User: The target is a DUF2726 domain-containing protein from Enterobacterales.

Target sequence: MAVNHIKRDNPVSSPANRGNSVHDLFIDEDDEPGMVNDPYSGYVARKYLINRQQTELYDRLENLLSGDFRISPRIRMTDVIRPEKEIMEYESERSRIMNSRFQNARFDFVVTDLENGEIRGVVMSENSLTFLNDSAFVIEILNRLNIPLYRYDESYTYSDDQLSNLLYETFDGASHDDK

Starting minibinder: MTPYLAILYTKYNRRQGKLPRLRAQLAAAEASGEPDGPAEAESLRGRIARAEAAIREVERNIREAQ

Co-folded model of the target and the binder:
Amino acid sequence: MAVNHIKRDNPVSSPANRGNSVHDLFIDEDDEPGMVNDPYSGYVARKYLINRQQTELYDRLENLLSGDFRISPRIRMTDVIRPEKEIMEYESERSRIMNSRFQNARFDFVVTDLENGEIRGVVMSENSLTFLNDSAFVIEILNRLNIPLYRYDESYTYSDDQLSNLLYETFDGASHDDK
Amino acid sequence: MTPYLAILYTKYNRRQGKLPRLRAQLAAAEASGEPDGPAEAESLRGRIARAEAAIREVERNIREAQ
């Protein structure tokens, strides 16, 4: 004959001094399964926002572009690209589908102009592009929208002045009819 | 020329290149007669002042790097 015993120690879970939940209205059993219904359970904190390789690139971009641009890491593509206003207002299902095309993907970095806050373009490493689910769509939409994309090649050794020139050509050149 | 100095001249040329366009935009806003012209002009004066300060900073850095 199997005997089912609850062998747990008395849980010491102290409600707040404010008795505003259903739990405050009942006498709890010491070994009740309800103690496993913690809405805060199962979460862990991420340790790093970006990996070491991305941090090194971030630092280099910040150094080379300092005083002229702001670099923002891990920005959602839908923070940069959106449906047309009329589609958002009058075709909400189409708008939702258009946004879902990006699958919550992020750009490695977004480059904004410190002088006026304008988005000047984005940076993606070649490695990031390789792992992107639909990189061909993303590259094509950026091109059609005239959003500059700098593709950083991790396998190439850039000198600082070479990389600086390429970055300024990419992010200053995109908007200039002025020369 | 050192790589660092070349980077400073790239920044200098960019910052200098913005100033004529900002000044033309200011002159247009001051002459426009549009209801938002005065507010646009005030914004442009601030942007010009910041651009001028950024040019002075890179000029100082170039002097110090030579």

Reply: Every structure and binding effect discussed here is predicted rather than measured.

User: What's the likely effect of giving the binder leucine in place of Thr10 and arginine in place of Gly17?

Reply: Likely a large gain in binding, making this the running best. On the binder's first helix, Leu10 gives up threonine's hydrogen bond to target Asn165 and rests against Ser164 and Asn165 as well as Tyr168. Arg17 forms a salt bridge with target Asp172, where glycine has no lasting contact. Broader packing or charge pairing could each account for the gain.

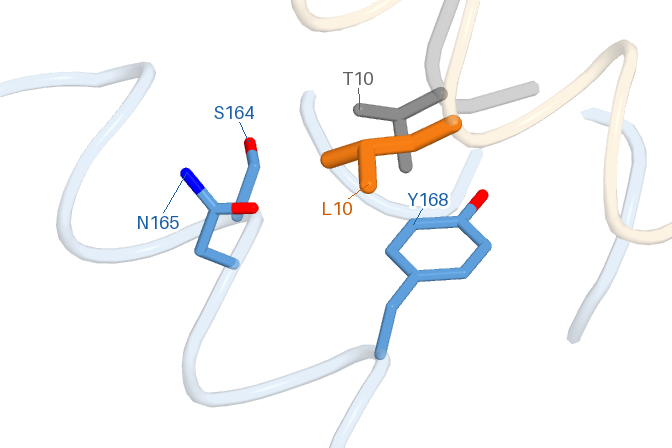
Leucine (orange) in place of binder Thr10 (gray), with target Ser164, Asn165 and Tyr168 in blue. In every panel, a dashed line is a polar contact in that particular model; only those that persist from model to model count as bonds in the text.

User: Should the design with lysine in place of Ile7 and histidine in place of Arg14 bind worse than the running best?

Reply: Yes, it is predicted to bind far worse. Binder Ile7 lies against target Asp160, Asp161 and Ser164, whereas lysine only grazes Leu64 and Ser164. His14 keeps arginine's packing and hydrogen-bonds to target Asp172, but loses the salt bridges to Asp68, Asp113 and Asp172. Either swap could be responsible.

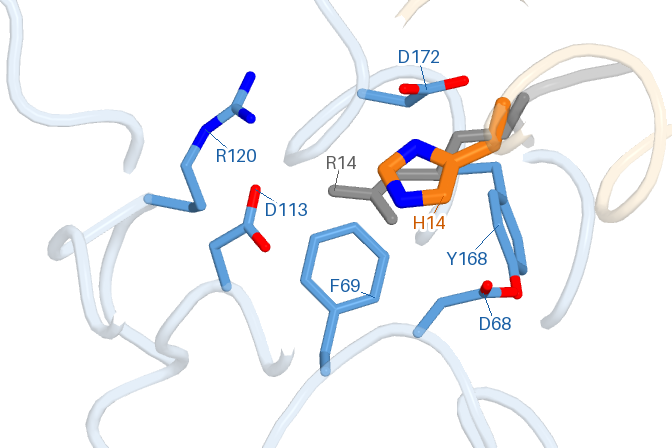
Histidine in place of binder Arg14, with target Asp68, Phe69, Asp113, Tyr168 and Asp172.

User: What is the expected effect of lysine in place of Leu22 and leucine in place of Arg47?

Reply: They are expected to diminish binding greatly. These positions, on the first and second helices, trade roles at target Glu115: Lys22 adds a salt bridge to its packing, while Leu47 replaces a salt bridge with packing. Binder Leu10 also stops packing against target Tyr168, and binder Lys18 against Glu115. These modest shifts don't readily explain so large a loss.

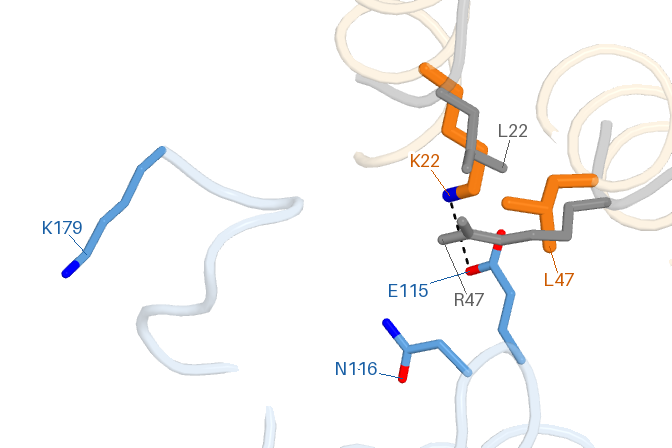
Lysine in place of binder Leu22 and leucine in place of Arg47, with target Glu115, Asn116 and Lys179.

User: What's the likely effect of tyrosine in place of Arg14?

Reply: Likely a gain in binding, and this becomes the running best. Tyrosine forfeits arginine's salt bridges but still nestles against target Asp68, Phe69, Tyr168 and Asp172. It may help by filling the site without placing a positive charge beside target Arg120. Elsewhere, binder Arg21 and Arg50 gain salt bridges to target Asp172 and Glu115 respectively, though Arg21 now approaches Arg120 itself.

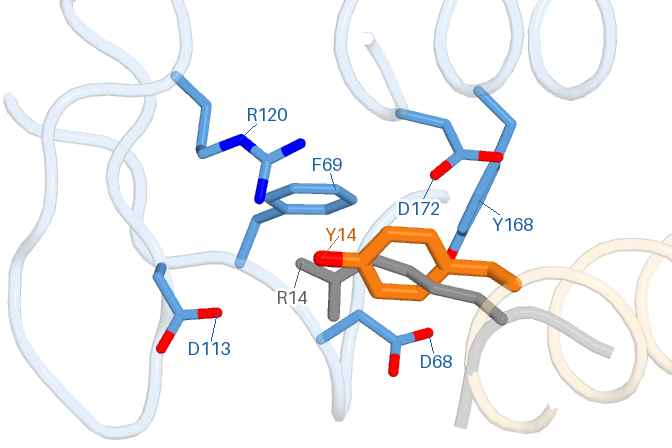
Tyrosine in place of binder Arg14, with target Asp68, Phe69, Arg120, Tyr168 and Asp172.

User: Should valine in place of Tyr14 and phenylalanine in place of Arg21 weaken binding relative to the running best?

Reply: Yes, predicted binding is far worse, and the binder has no reliable placement on the target. Valine is plausibly too short to cover tyrosine's patch, and phenylalanine cannot reproduce Arg21's salt bridge to target Asp172.

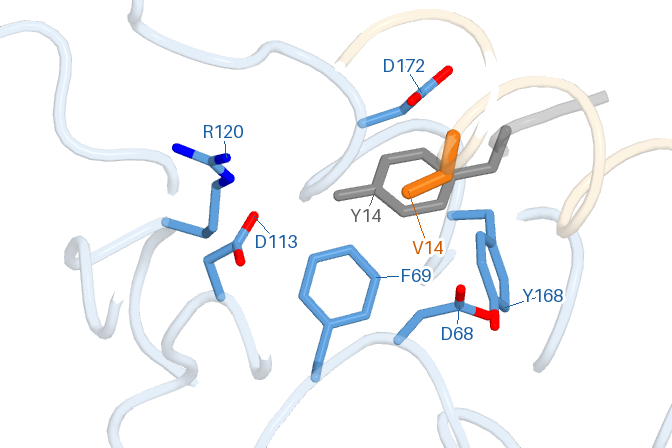
Valine in place of binder Tyr14, with target Asp68, Phe69, Tyr168 and Asp172.

User: What effect is expected from arginine in place of Ile7 and valine in place of Lys11?

Reply: Binding is expected to fall sharply, with the complex too uncertain to assign new contacts. In the running best, Lys11 hydrogen-bonds to target Tyr168 and the backbone of Leu64 and Ser66, which valine's side chain cannot do. Arginine may also fit Ile7's site poorly, despite the nearby target aspartates.

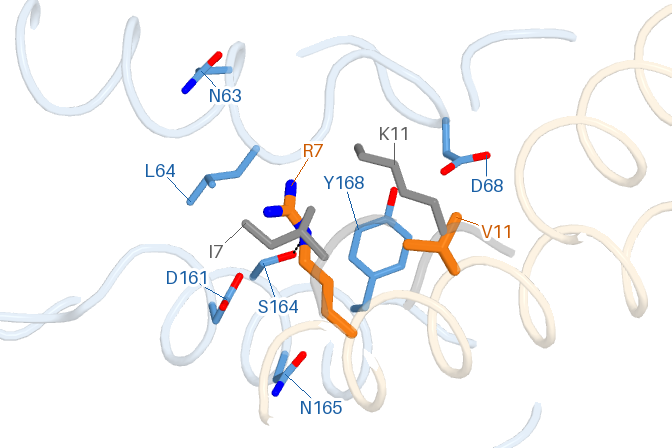
Arginine in place of binder Ile7 and valine in place of Lys11, with target Leu64, Asp161, Ser164 and Tyr168.

User: What's the likely effect of lysine in place of Leu10 and histidine in place of Lys18?

Reply: Likely a large loss in binding. Lys10 keeps leucine's contact with target Asn165 but not Ser164, and His18 merely brushes target Asp113, where lysine makes a salt bridge. Binder Pro3 and Ile7 also lose their packing against target Asp161. Both ends of this stretch of helix appear to loosen.

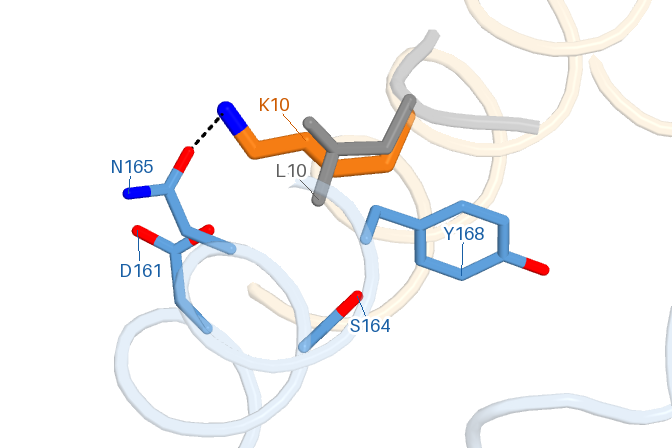
Lysine in place of binder Leu10, with target Asp161, Ser164, Asn165 and Tyr168.

User: Should the design with isoleucine in place of Ala6 and asparagine in place of Tyr14 bind worse than the running best?

Reply: No, predicted binding is about the same, so neither swap is kept. Ile6 settles against target Asp161, which alanine hardly reaches. Asn14 loses target Phe69 but retains tyrosine's other packing partners and hydrogen-bonds to Asp172. The salt bridges from binder Arg21 and Arg50 disappear. Gains and losses may cancel, and a ring at position 14 seems dispensable in this combination.

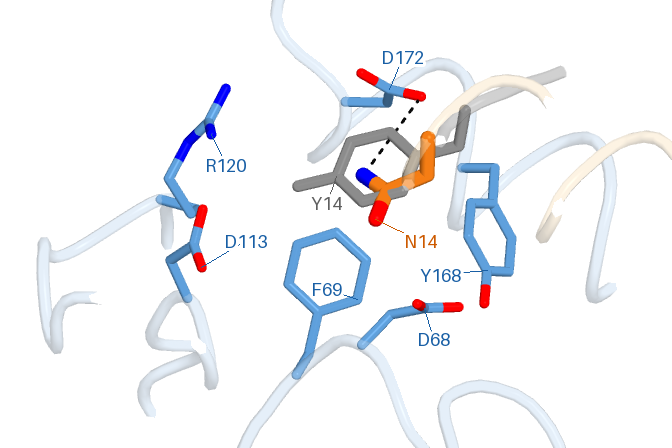
Asparagine in place of binder Tyr14, with target Asp68, Phe69, Tyr168 and Asp172.

User: What is the expected effect of arginine in place of Lys11?

Reply: It is expected to diminish binding. Arginine still leans on target Tyr168, but exchanges lysine's hydrogen bonds to that residue and the Leu64 and Ser66 backbone for a bond to the Asn63 backbone. Since this lone swap preserves charge, the site probably depends on how lysine's compact amino group fits among its partners.

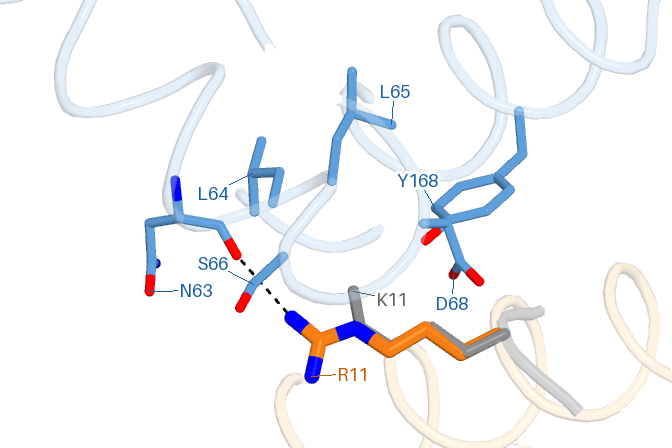
Arginine in place of binder Lys11, with target Asn63, Leu64, Ser66 and Tyr168.

User: What's the likely effect of threonine in place of Ile7 and alanine in place of Lys11?

Reply: Likely a large loss in binding, with no trustworthy bound arrangement. Alanine lacks the reach and hydrogen-bonding tip of Lys11, while threonine offers less nonpolar surface to Ile7's site beside target Asp160 and Asp161. Both may contribute.

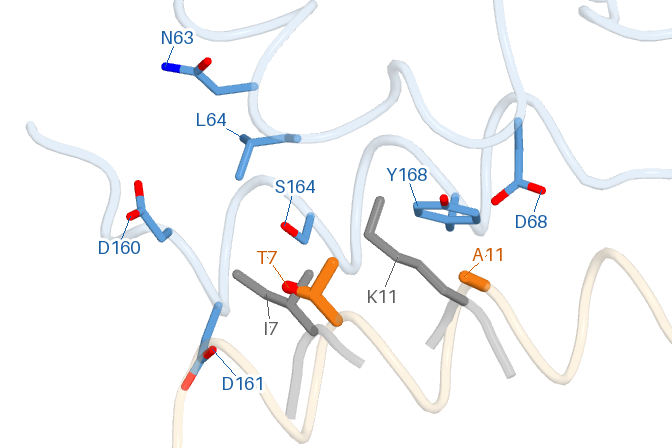
Threonine in place of binder Ile7 and alanine in place of Lys11, with target Leu64, Asp160, Asp161 and Tyr168.

User: Should leucine in place of Ile7 and isoleucine in place of Lys11 give weaker binding than the running best?

Reply: Yes, far weaker in the predictions. Leu7 contacts target Leu64 instead of Asp160, Asp161 and Ser164. Ile11 only skims target Asp68 and Tyr168, making none of lysine's hydrogen bonds. Hydrophobic bulk seems a poor substitute for those bonds, although the shift at position 7 may also matter.

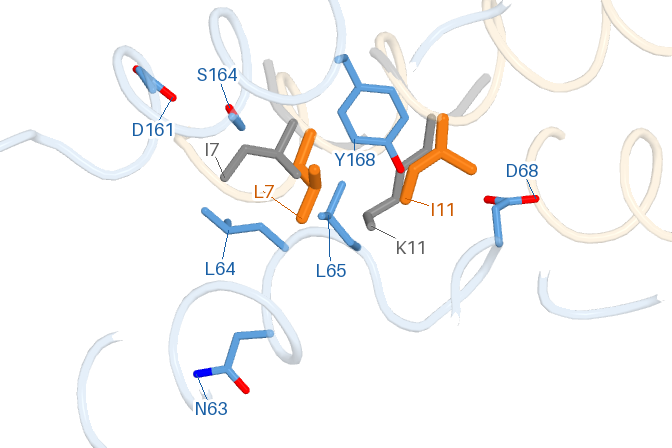
Leucine in place of binder Ile7 and isoleucine in place of Lys11, with target Leu64, Asp68, Asp161 and Tyr168.

User: What effect is expected from phenylalanine in place of Arg15 and tyrosine in place of Arg17?

Reply: They are expected to diminish binding greatly, and where the binder would sit is unclear. In the running best, Arg15 forms a salt bridge with target Asp68, and Arg17 with target Asp172. Neutral rings cannot supply that charge pairing, which plausibly explains the loss.

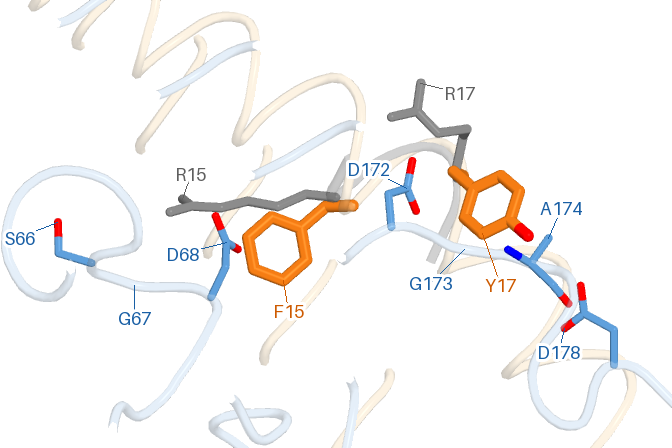
Phenylalanine in place of binder Arg15 and tyrosine in place of Arg17, overlaid on the earlier design's pose, with target Asp68 and Asp172.

User: What's the likely effect of threonine in place of Leu10 and methionine in place of Arg47?

Reply: Likely a large gain in binding, so this becomes the running best. The restored Thr10 sits against target Tyr168 rather than Ser164 and Asn165. Met47 lies along target Glu115, which Arg47 by this stage scarcely touches. Binder Tyr14 also gains a hydrogen bond to target Arg120. Flexible methionine may suit the glutamate's carbon chain, but neither swap can take sole credit.

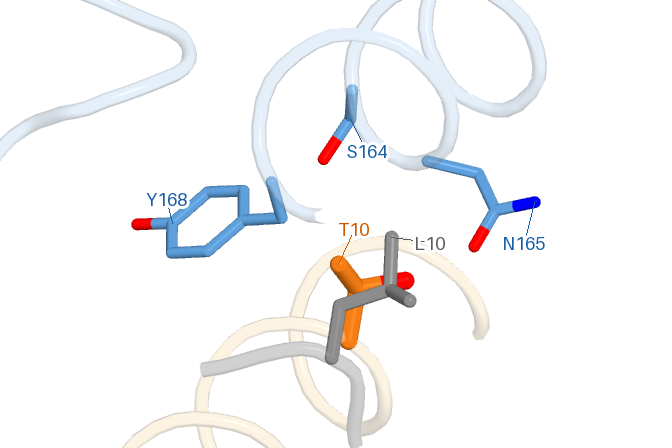
Threonine in place of binder Leu10, with target Ser164, Asn165 and Tyr168.

User: Should the design with phenylalanine in place of Ala49 bind worse than the running best?

Reply: No, it is predicted to bind about the same, and the swap is left out. Neither side chain at this second-helix position makes lasting contact with the target, so the ring presumably has little to add.

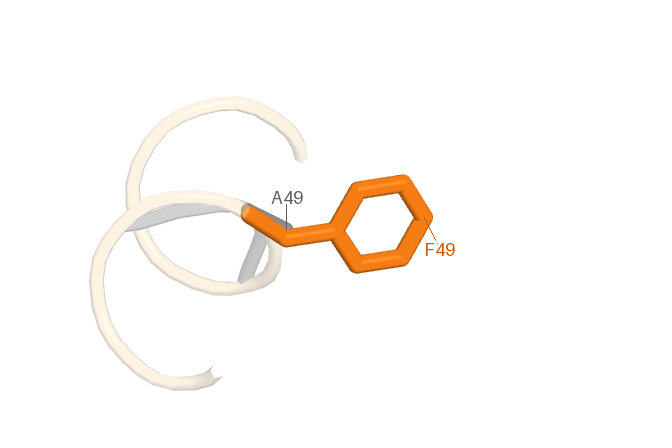
Phenylalanine in place of binder Ala49, with no target residue near enough to show.

User: What is the expected effect of arginine in place of Gln25 and lysine in place of Arg50?

Reply: No real effect on binding is expected, so the running best stands. Arg25 trades glutamine's glancing contact with target Asp177 for a salt bridge to Glu118. Lys50 preserves arginine's packing and salt bridge with target Glu115. The added charge pair may be worth little because water competes for both partners.

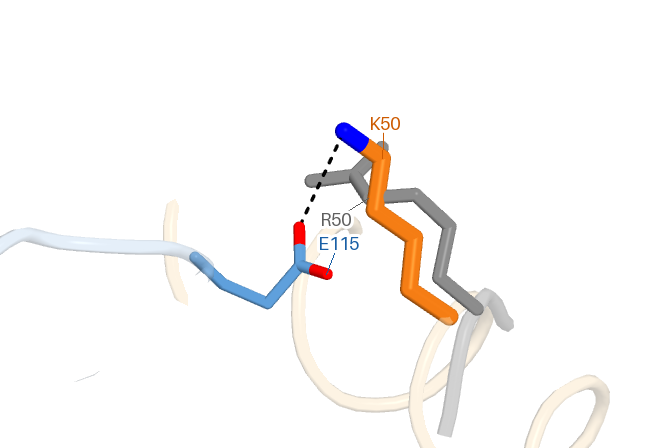
Lysine in place of binder Arg50, with target Glu115.

User: Which design is best overall?

Reply: The one with tyrosine in place of Arg14, arginine in place of Gly17 and methionine in place of Arg47, with position 10 back to threonine. It is predicted to bind far better than the start, with a confidently modelled interface.

Its sequence: MTPYLAILYTKYNYRQRKLPRLRAQLAAAEASGEPDGPAEAESLRGMIARAEAAIREVERNIREAQ

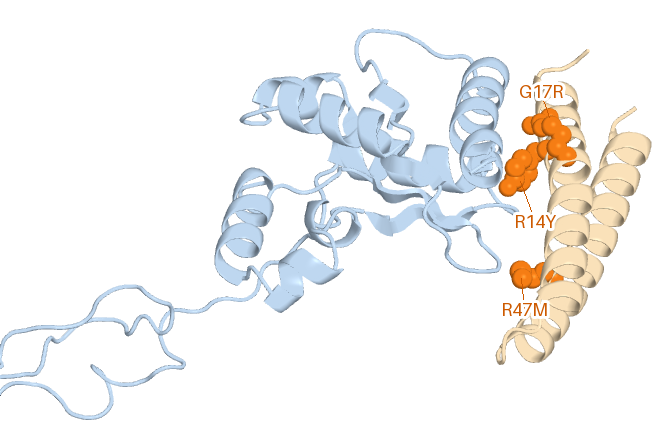
The final complex, with the target pale blue, the binder pale orange and side chains that differ from the start as orange spheres.

User: What does this target want from a binder?

Reply: The predictions favor a first helix that combines close packing with well-placed positive charges. The clearest evidence, from single swaps, supports binder Lys11 for hydrogen bonds to target Leu64, Ser66 and Tyr168, and neutral tyrosine over arginine at position 14, beside target Phe69 and Arg120.

Paired swaps, which are less conclusive, support binder Ile7 against target Asp160 and Asp161, and binder Thr10 against target Tyr168. They also favor positive side chains at binder positions 15, 17, 18 and 21, facing target Asp68, Asp113, Asp172 and Asp177. On the second helix, Met47 and a positive residue at 50 suit target Glu115.

The predictions argue against replacing binder Lys11, even with arginine, and more tentatively against charge at positions 7 and 10, valine at 14, or aromatic rings in place of the arginines at 15, 17 and 21.